The target was a DUF6440 domain-containing protein from Bacillota, possibly one domain of it. Its binding site combined hydrophobic strand residues, a lysine-rich N-terminal stretch and an acidic C-terminal tail. Structures and outcomes alike were computed rather than measured, so every effect on binding is a prediction.

Target sequence: MKSSKDKRFKKIFSERAAMNNITEIWIDCKTGVNYLWHGASSGGGLTPLLDKDGQPVVTLVEDGDSAY

Starting antibody Fv: VH: QVQLLESGGKLVKPGGSLRLSCAASGFTVYEYSMIWIRQAPGKGLEWISYIFGGVSLTIYADSLMGRFTISRDNAKNSLYLQMNSLRTEDTAVYYCARKDYVRIRGVIHPGYLPHWGQGTLVTVSS VL: DIVMTQSPLSLPVTPGEPASISCRSSQSLLDDDGDNLLEWYLQKPGQSPQLLIYLASNRESGVPDRFSGSGSGTDFTLKISRVEAEDAGVYYCMQYLQFPYTFGGGTKVEIK

Predicted structure:
Amino acid sequence: MKSSKDKRFKKIFSERAAMNNITEIWIDCKTGVNYLWHGASSGGGLTPLLDKDGQPVVTLVEDGDSAY
Amino acid sequence: QVQLLESGGKLVKPGGSLRLSCAASGFTVYEYSMIWIRQAPGKGLEWISYIFGGVSLTIYADSLMGRFTISRDNAKNSLYLQMNSLRTEDTAVYYCARKDYVRIRGVIHPGYLPHWGQGTLVTVSS
Amino acid sequence: DIVMTQSPLSLPVTPGEPASISCRSSQSLLDDDGDNLLEWYLQKPGQSPQLLIYLASNRESGVPDRFSGSGSGTDFTLKISRVEAEDAGVYYCMQYLQFPYTFGGGTKVEIK
């Protein structure tokens, strides 16, 4: 089984709409940058998730390794 | 240091409305996903609402039947829960919590709730 | 909705002895990356809940090593190797694989 430590991108939100349209938010595990994916059976598009000022949304991340 | 302080809980009659506040210090509310959770007296915990950091994407427990609205005011660094059409079963202590993401061995995990407020009591009674 | 079932409902424990709390989910809590999206919380009397374990088995910072979490898929266990008086309270598991996030019904640990 592939370890979770090998994953660069994680899905943090998924919403299915009519006609198999899927909207998802993915996080880049290295940078914290959020991406918006919208897809259908024939394809989709990926873009950085932008806030109201047009800037990429960045998830702030705590260090889970420093206690060890 | 991260602190969360809920306020606004009081006695209201069924059918009434009430807005709860969660004042945050030590971090910027807009940058974090925030959660409301409630606990009826002598009962367990129930998640009720979620707002994503950085965007106004909101998610609610279906049991609320559209009666509650989560929001935030970035200038006041505060989270709100607007509660309408209150029922006796809404009687509970209401907590706000911050969702943290954590990096472990280079991987970001979708996180957990290390920071809770002390809660504010809402009583809905005739 | 994912139903979370805890057992026992009440657990009286003598100080220094082990305790074990079970949490079972109505469906697998494994995400697409193989992580179990399950947390354990302790609510001490008169306090808000505090995080003990995240991702089924990771201790939160400052949580003593006498607490350990294990399990995968649908069956999870929190163990306290030697219970201390400050461990009294109600323990909850929570899943966050999907909305709505749901909690177990709680296990009240009492010190005798």

Numbering is sequential along each chain. Antibody residues are marked VH or VL, and unmarked residues belong to the target.

At the start, CDR-H3 ran along the tail, making backbone hydrogen bonds with E62 and G64. CDR-H2 covered F13 and L49, CDR-H1 rested against L60, and CDR-L1 aspartates paired with K7, K10 and K11. Each trial mutated the best design so far, called the reference, and was compared with it. Only improvements were carried forward.

Trial 1, VH I104V, left computed binding about the same. Both side chains at this CDR-H3 position lay against G64, so the extra carbon of isoleucine apparently added little.

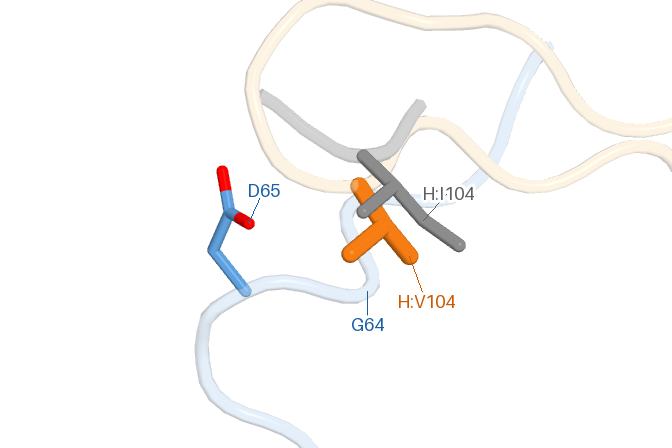
VH I104V is shown near G64 and D65, with the old side chain gray, the new one orange and target residues blue. The close-ups each come from a single predicted structure, whose polar contacts are dashed; the discussion ignores those that don't recur across predictions.

Trial 2 combined VH H109F + VH Y112L + VL D35E, and computed binding held level. In CDR-H3, the new phenylalanine reached K10 and VH V107 picked up K7. The other mutations removed glancing contacts, of VH Y112 with E62 and VL D35 with K10. Small gains and losses may have cancelled.

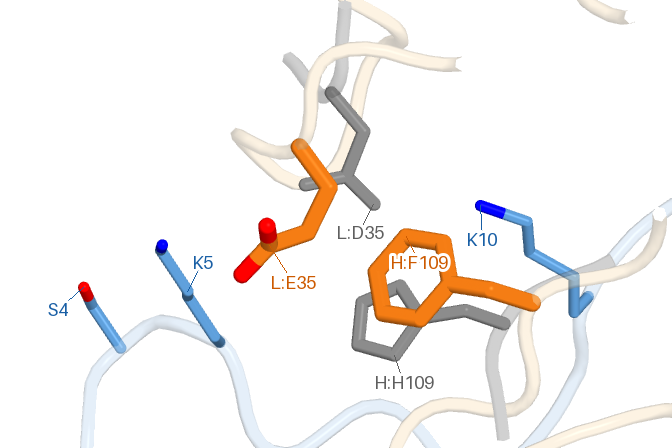
VL D35E and VH H109F appear with S4, K5 and K10.

With VH Y30F in trial 3, computed binding went down. This CDR-H1 tyrosine had only grazed D51 and K52, yet without its hydroxyl the antibody could not be placed reliably on the target. A hydroxyl plausibly suited those charged neighbors, although such faint contacts explained little.

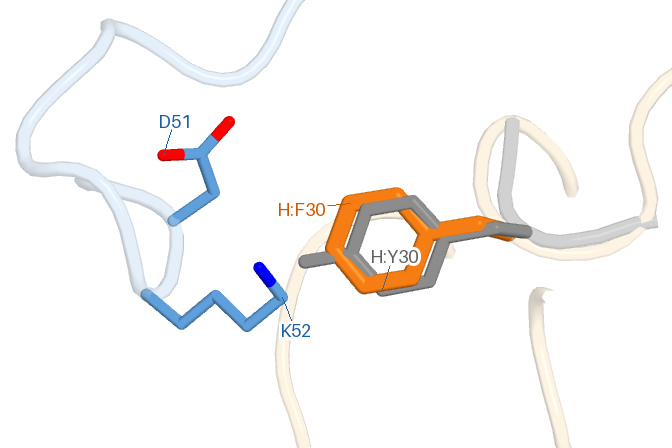
VH Y30F is drawn beside D51 and K52.

Trial 4 introduced VH G106P, which sent computed binding down. The CDR-H3 glycine had brushed C29 and D65, and the mutant's position on the target was uncertain. Proline restricts the backbone and lacks an amide hydrogen, so it may have disturbed the shape of the loop.

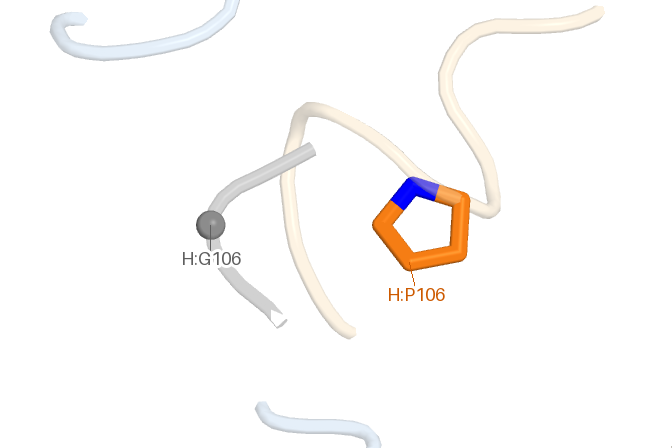
VH G106P is laid onto the reference pose, with no target residue close enough to draw.

After VH V102K in trial 5, computed binding was essentially unchanged. The CDR-H3 valine had skimmed the tail from V61 to G64, whereas lysine formed a salt bridge with E62 and leaned on G64. VH Y112 also gained a hydrogen bond to E62, and VL F99 met F13. The cost of taking charged groups out of water may have offset these additions.

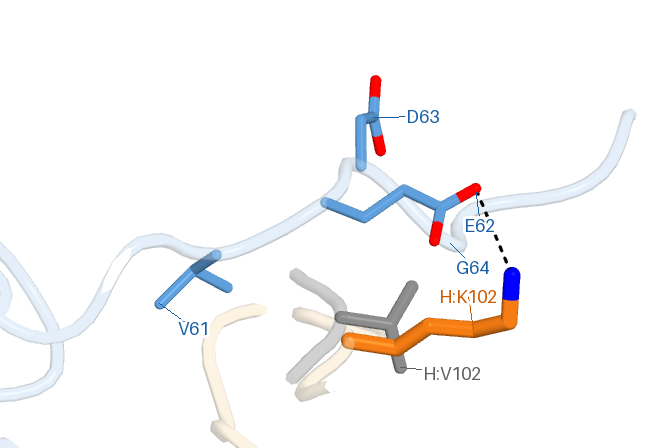
VH V102K is shown with V61, E62, D63 and G64.

Trial 6, VH F52Y + VH G53I + VL D33Y, produced no clear change in computed binding. In CDR-H2, VH Y52 exchanged F13 for I12, I25 and L49 and hydrogen-bonded to N34, while VH I53 settled against V57 and T59. In CDR-L1, VL Y33 lay along K7 and K10 and hydrogen-bonded to the backbone of K5 and K11, but the aspartate's salt bridges were gone. The separate effects could not be read from this combination.

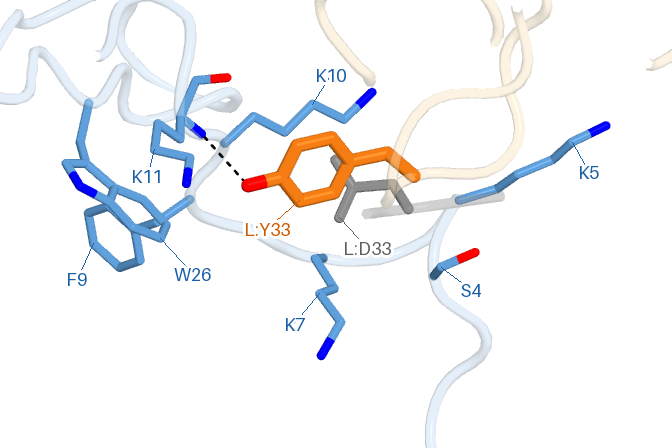
VL D33Y appears among target residues including K5, K7, K10 and K11.

Trial 7 tested VH F52Y alone, and computed binding went up, making this the new reference. Where phenylalanine had rested on F13, tyrosine contacted I12 and I25 and hydrogen-bonded to N34. A ring with a polar tip seemed well matched to hydrophobic strand residues beside an amide. By inference, one or both of the other mutations in trial 6 had cancelled this benefit.

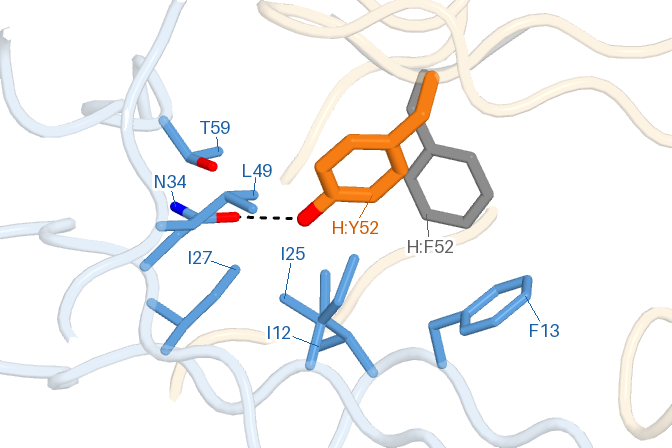
VH F52Y is shown with neighbors including I12, F13, I25 and N34.

In trial 8, VH Y52S drove computed binding far down. No dependable model of the complex emerged. Serine kept a hydroxyl but was probably too short to reach N34, and it had no ring to cover I12 and I25.

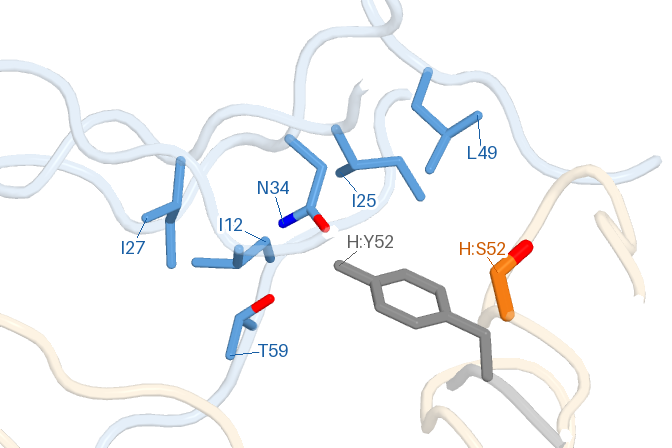
VH Y52S is drawn near I12, I25, N34 and surrounding target residues.

VL G34A, in trial 9, made little difference to computed binding. Neither residue at this CDR-L1 position touched the target consistently, and the loop apparently had room for a methyl group.

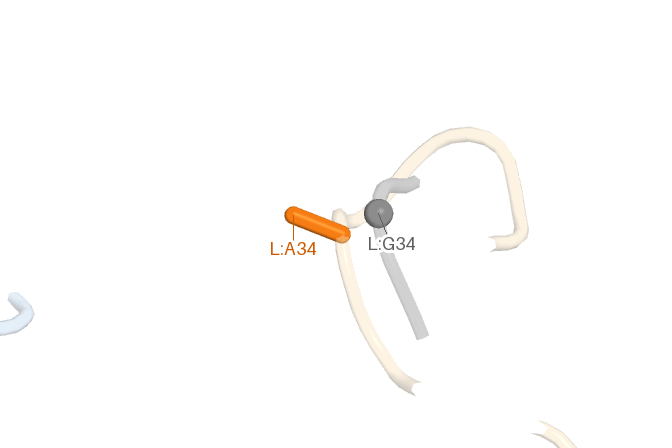
VL G34A is shown with no target residue near enough to include.

Trial 10 brought together VH Y52W + VH G54S + VH I104N, and computed binding went down sharply. The mutant lacked a trustworthy pose. Tryptophan may have been too bulky beside I12 and I25, and it had no hydroxyl for N34. However, replacing the CDR-H2 glycine near D51 and V57, or the CDR-H3 isoleucine on G64, could also have contributed.

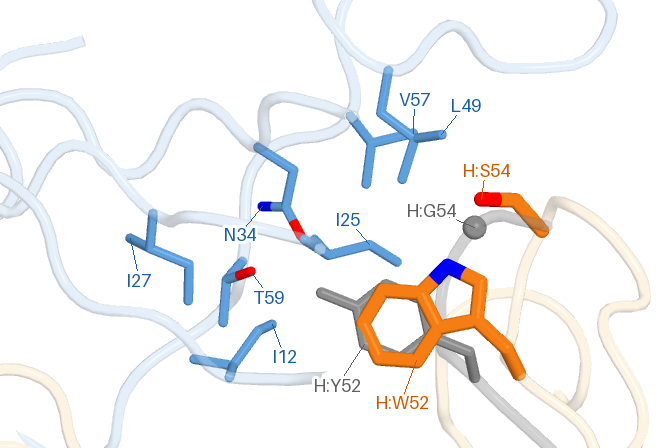
VH Y52W and VH G54S appear with target residues including I12, I25, N34 and V57.

With VH Y32F + VH Y101K + VH I108W in trial 11, computed binding went down by a large margin. The new contacts could not be established. In the reference, VH Y32 lay on L60, VH Y101 on I12, I27 and T59, and VH I108 on I27, C29 and V61. A charge or an oversized ring may have suited these mostly hydrophobic surfaces poorly, but no single mutation could be blamed.

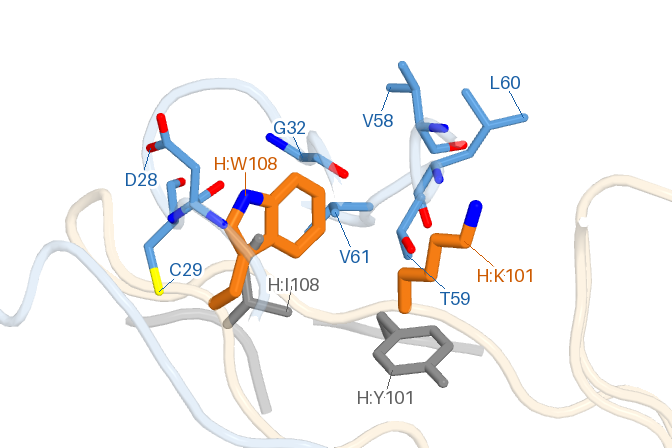
VH I108W and VH Y101K are laid onto the reference pose near C29, T59, L60 and V61.

Trial 12 applied VH Y30F to the current reference, and computed binding went down. Here the tyrosine sat against D51, while phenylalanine scarcely reached it. Together with trial 3, this suggested that the hydroxyl helped beside the aspartate.

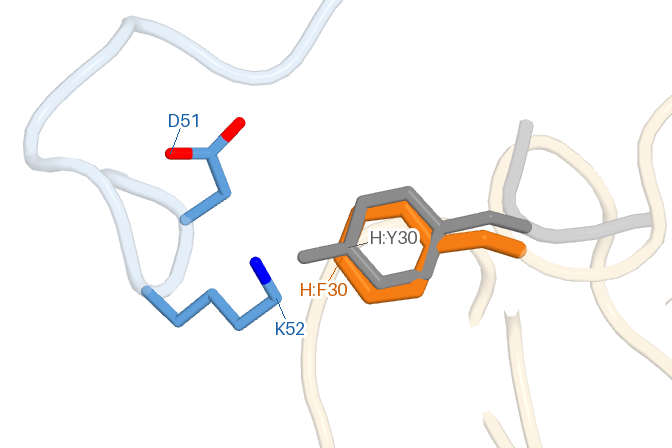
VH Y30F is shown next to D51 and K52.

VH G53H followed in trial 13, and computed binding went up, so the mutant became the reference. Glycine had made only marginal contact with V57. Histidine fitted against T59 and hydrogen-bonded to it, and VH Y30 gained a hydrogen bond to D51. The imidazole probably filled unused space beside CDR-H2 while giving the threonine a polar partner.

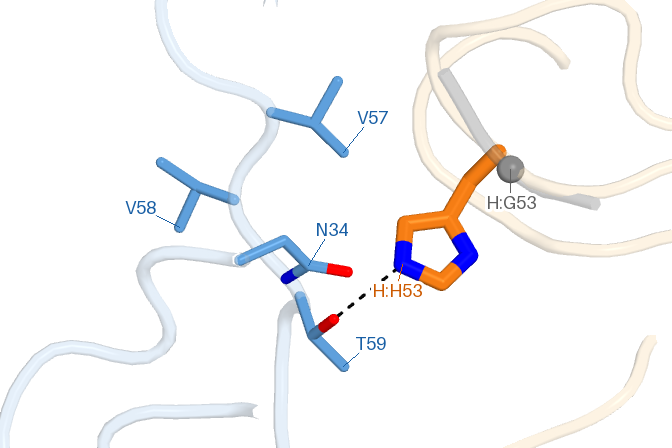
VH G53H is drawn with N34, V57, V58 and T59.

Trial 14, VH E31R + VH Y32L + VH R105M, brought computed binding down. In CDR-H1, VH R31 traded packing against L60 for hydrogen bonds to the backbone of V58 and L60, and VH L32 still touched L60. In CDR-H3, VH M105 kept the backbone hydrogen bond to D65, while elsewhere VH Y52 gained F13. These contacts did not account for the decline.

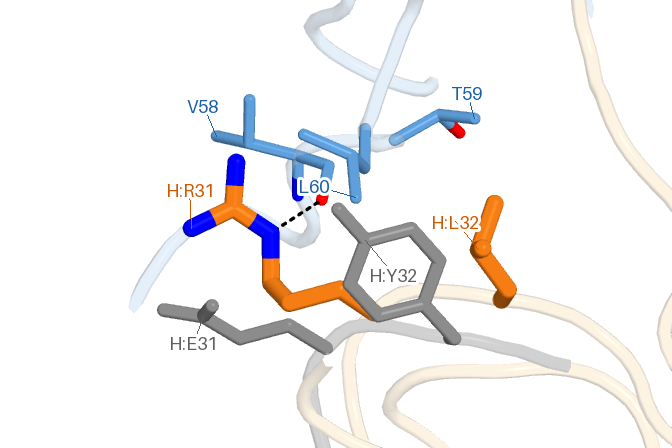
VH E31R and VH Y32L appear beside V58, T59 and L60.

Under VH H53K + VH Y112I + VL D33M in trial 15, computed binding went steeply down. The complex was too uncertain to inspect. The mutations removed the histidine on T59, a tyrosine just within reach of E62, and the aspartate paired with K7 and K10. Weakening separate parts of the interface at once was a plausible cause.

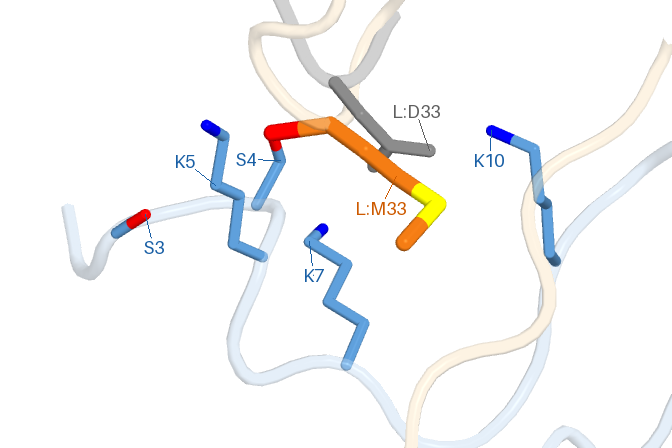
VL D33M is shown with S3, S4, K5, K7 and K10.

Trial 16 made VH V55I + VH D100L + VH Y101I, and computed binding went up, so all three entered the reference. In CDR-H2, VH I55 retained the contacts with L49 and D51. In CDR-H3, VH L100 rested against E62, where aspartate had put two negative charges close together. VH I101 contacted I12 and T59 and preserved the backbone hydrogen bond with E62.

Elsewhere, VH Y32 gained a hydrogen bond to E62, and VH Y50 and VH Y52 met F13, while VH Y30 lost its packing against D51 and VL D31 its salt bridge with K10. Relief of charge repulsion was a reasonable explanation, but none of the three mutations was tested alone.

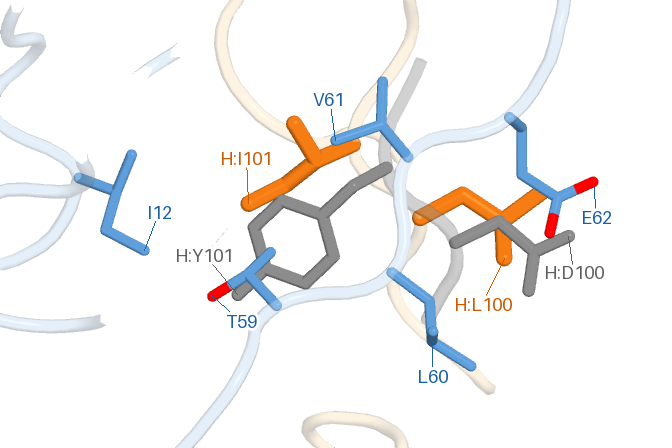
VH Y101I and VH D100L are drawn with I12, T59, L60, V61 and E62.

In trial 17, VH E31N left computed binding roughly where it was. Asparagine lay against L60 as glutamate had, suggesting that this CDR-H1 contact did not need a negative charge.

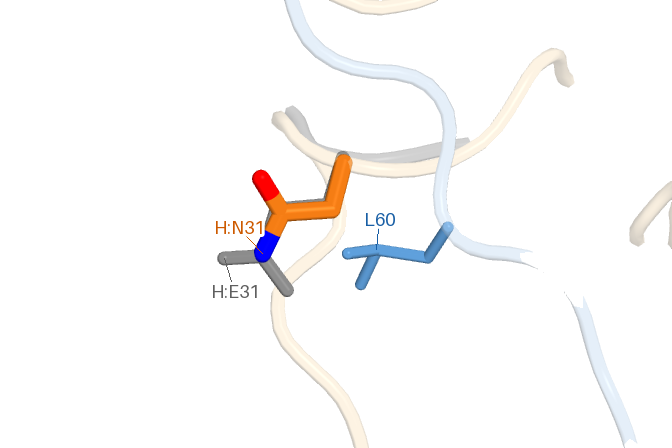
VH E31N is shown beside L60.

The best design was the one from trial 16, carrying VH F52Y + VH G53H + VH V55I + VH D100L + VH Y101I. Its computed binding was far above that of the starting antibody, and its interface was predicted with moderate confidence.

Final antibody Fv: VH: QVQLLESGGKLVKPGGSLRLSCAASGFTVYEYSMIWIRQAPGKGLEWISYIYHGISLTIYADSLMGRFTISRDNAKNSLYLQMNSLRTEDTAVYYCARKLIVRIRGVIHPGYLPHWGQGTLVTVSS VL: DIVMTQSPLSLPVTPGEPASISCRSSQSLLDDDGDNLLEWYLQKPGQSPQLLIYLASNRESGVPDRFSGSGSGTDFTLKISRVEAEDAGVYYCMQYLQFPYTFGGGTKVEIK

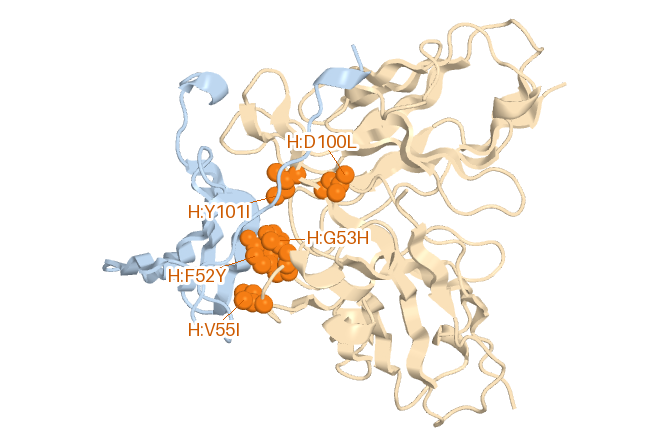
The whole final complex shows the target in pale blue and the antibody in pale orange, with side chains that differ from the start as orange spheres.

Overall, the predictions favored a CDR-H2 that combined hydrophobic packing with well-placed hydrogen bonds. The clearest evidence supported VH Y52 against I12, F13, I25 and N34, and VH H53 at T59, along with VH Y30 of CDR-H1 near D51. Aliphatic side chains at VH 55, 100 and 101 were favored as a group. The best model also retained backbone pairing of VH I101 and VH R103 with the tail, hydrophobic VH I108 against I27, C29 and V61, and acidic VL D32 and VL D33 facing the lysines, although their individual worth was not isolated.

The predictions argued against serine at VH 52, phenylalanine at VH 30 and proline at VH 106. More tentatively, because the evidence came from combinations, they disfavored tryptophan at VH 52 or 108, lysine at VH 53 or 101, and an acidic VH 100 beside E62. Extra contacts alone were often insufficient: predicted binding favored side chains whose size and polarity matched the patch they covered.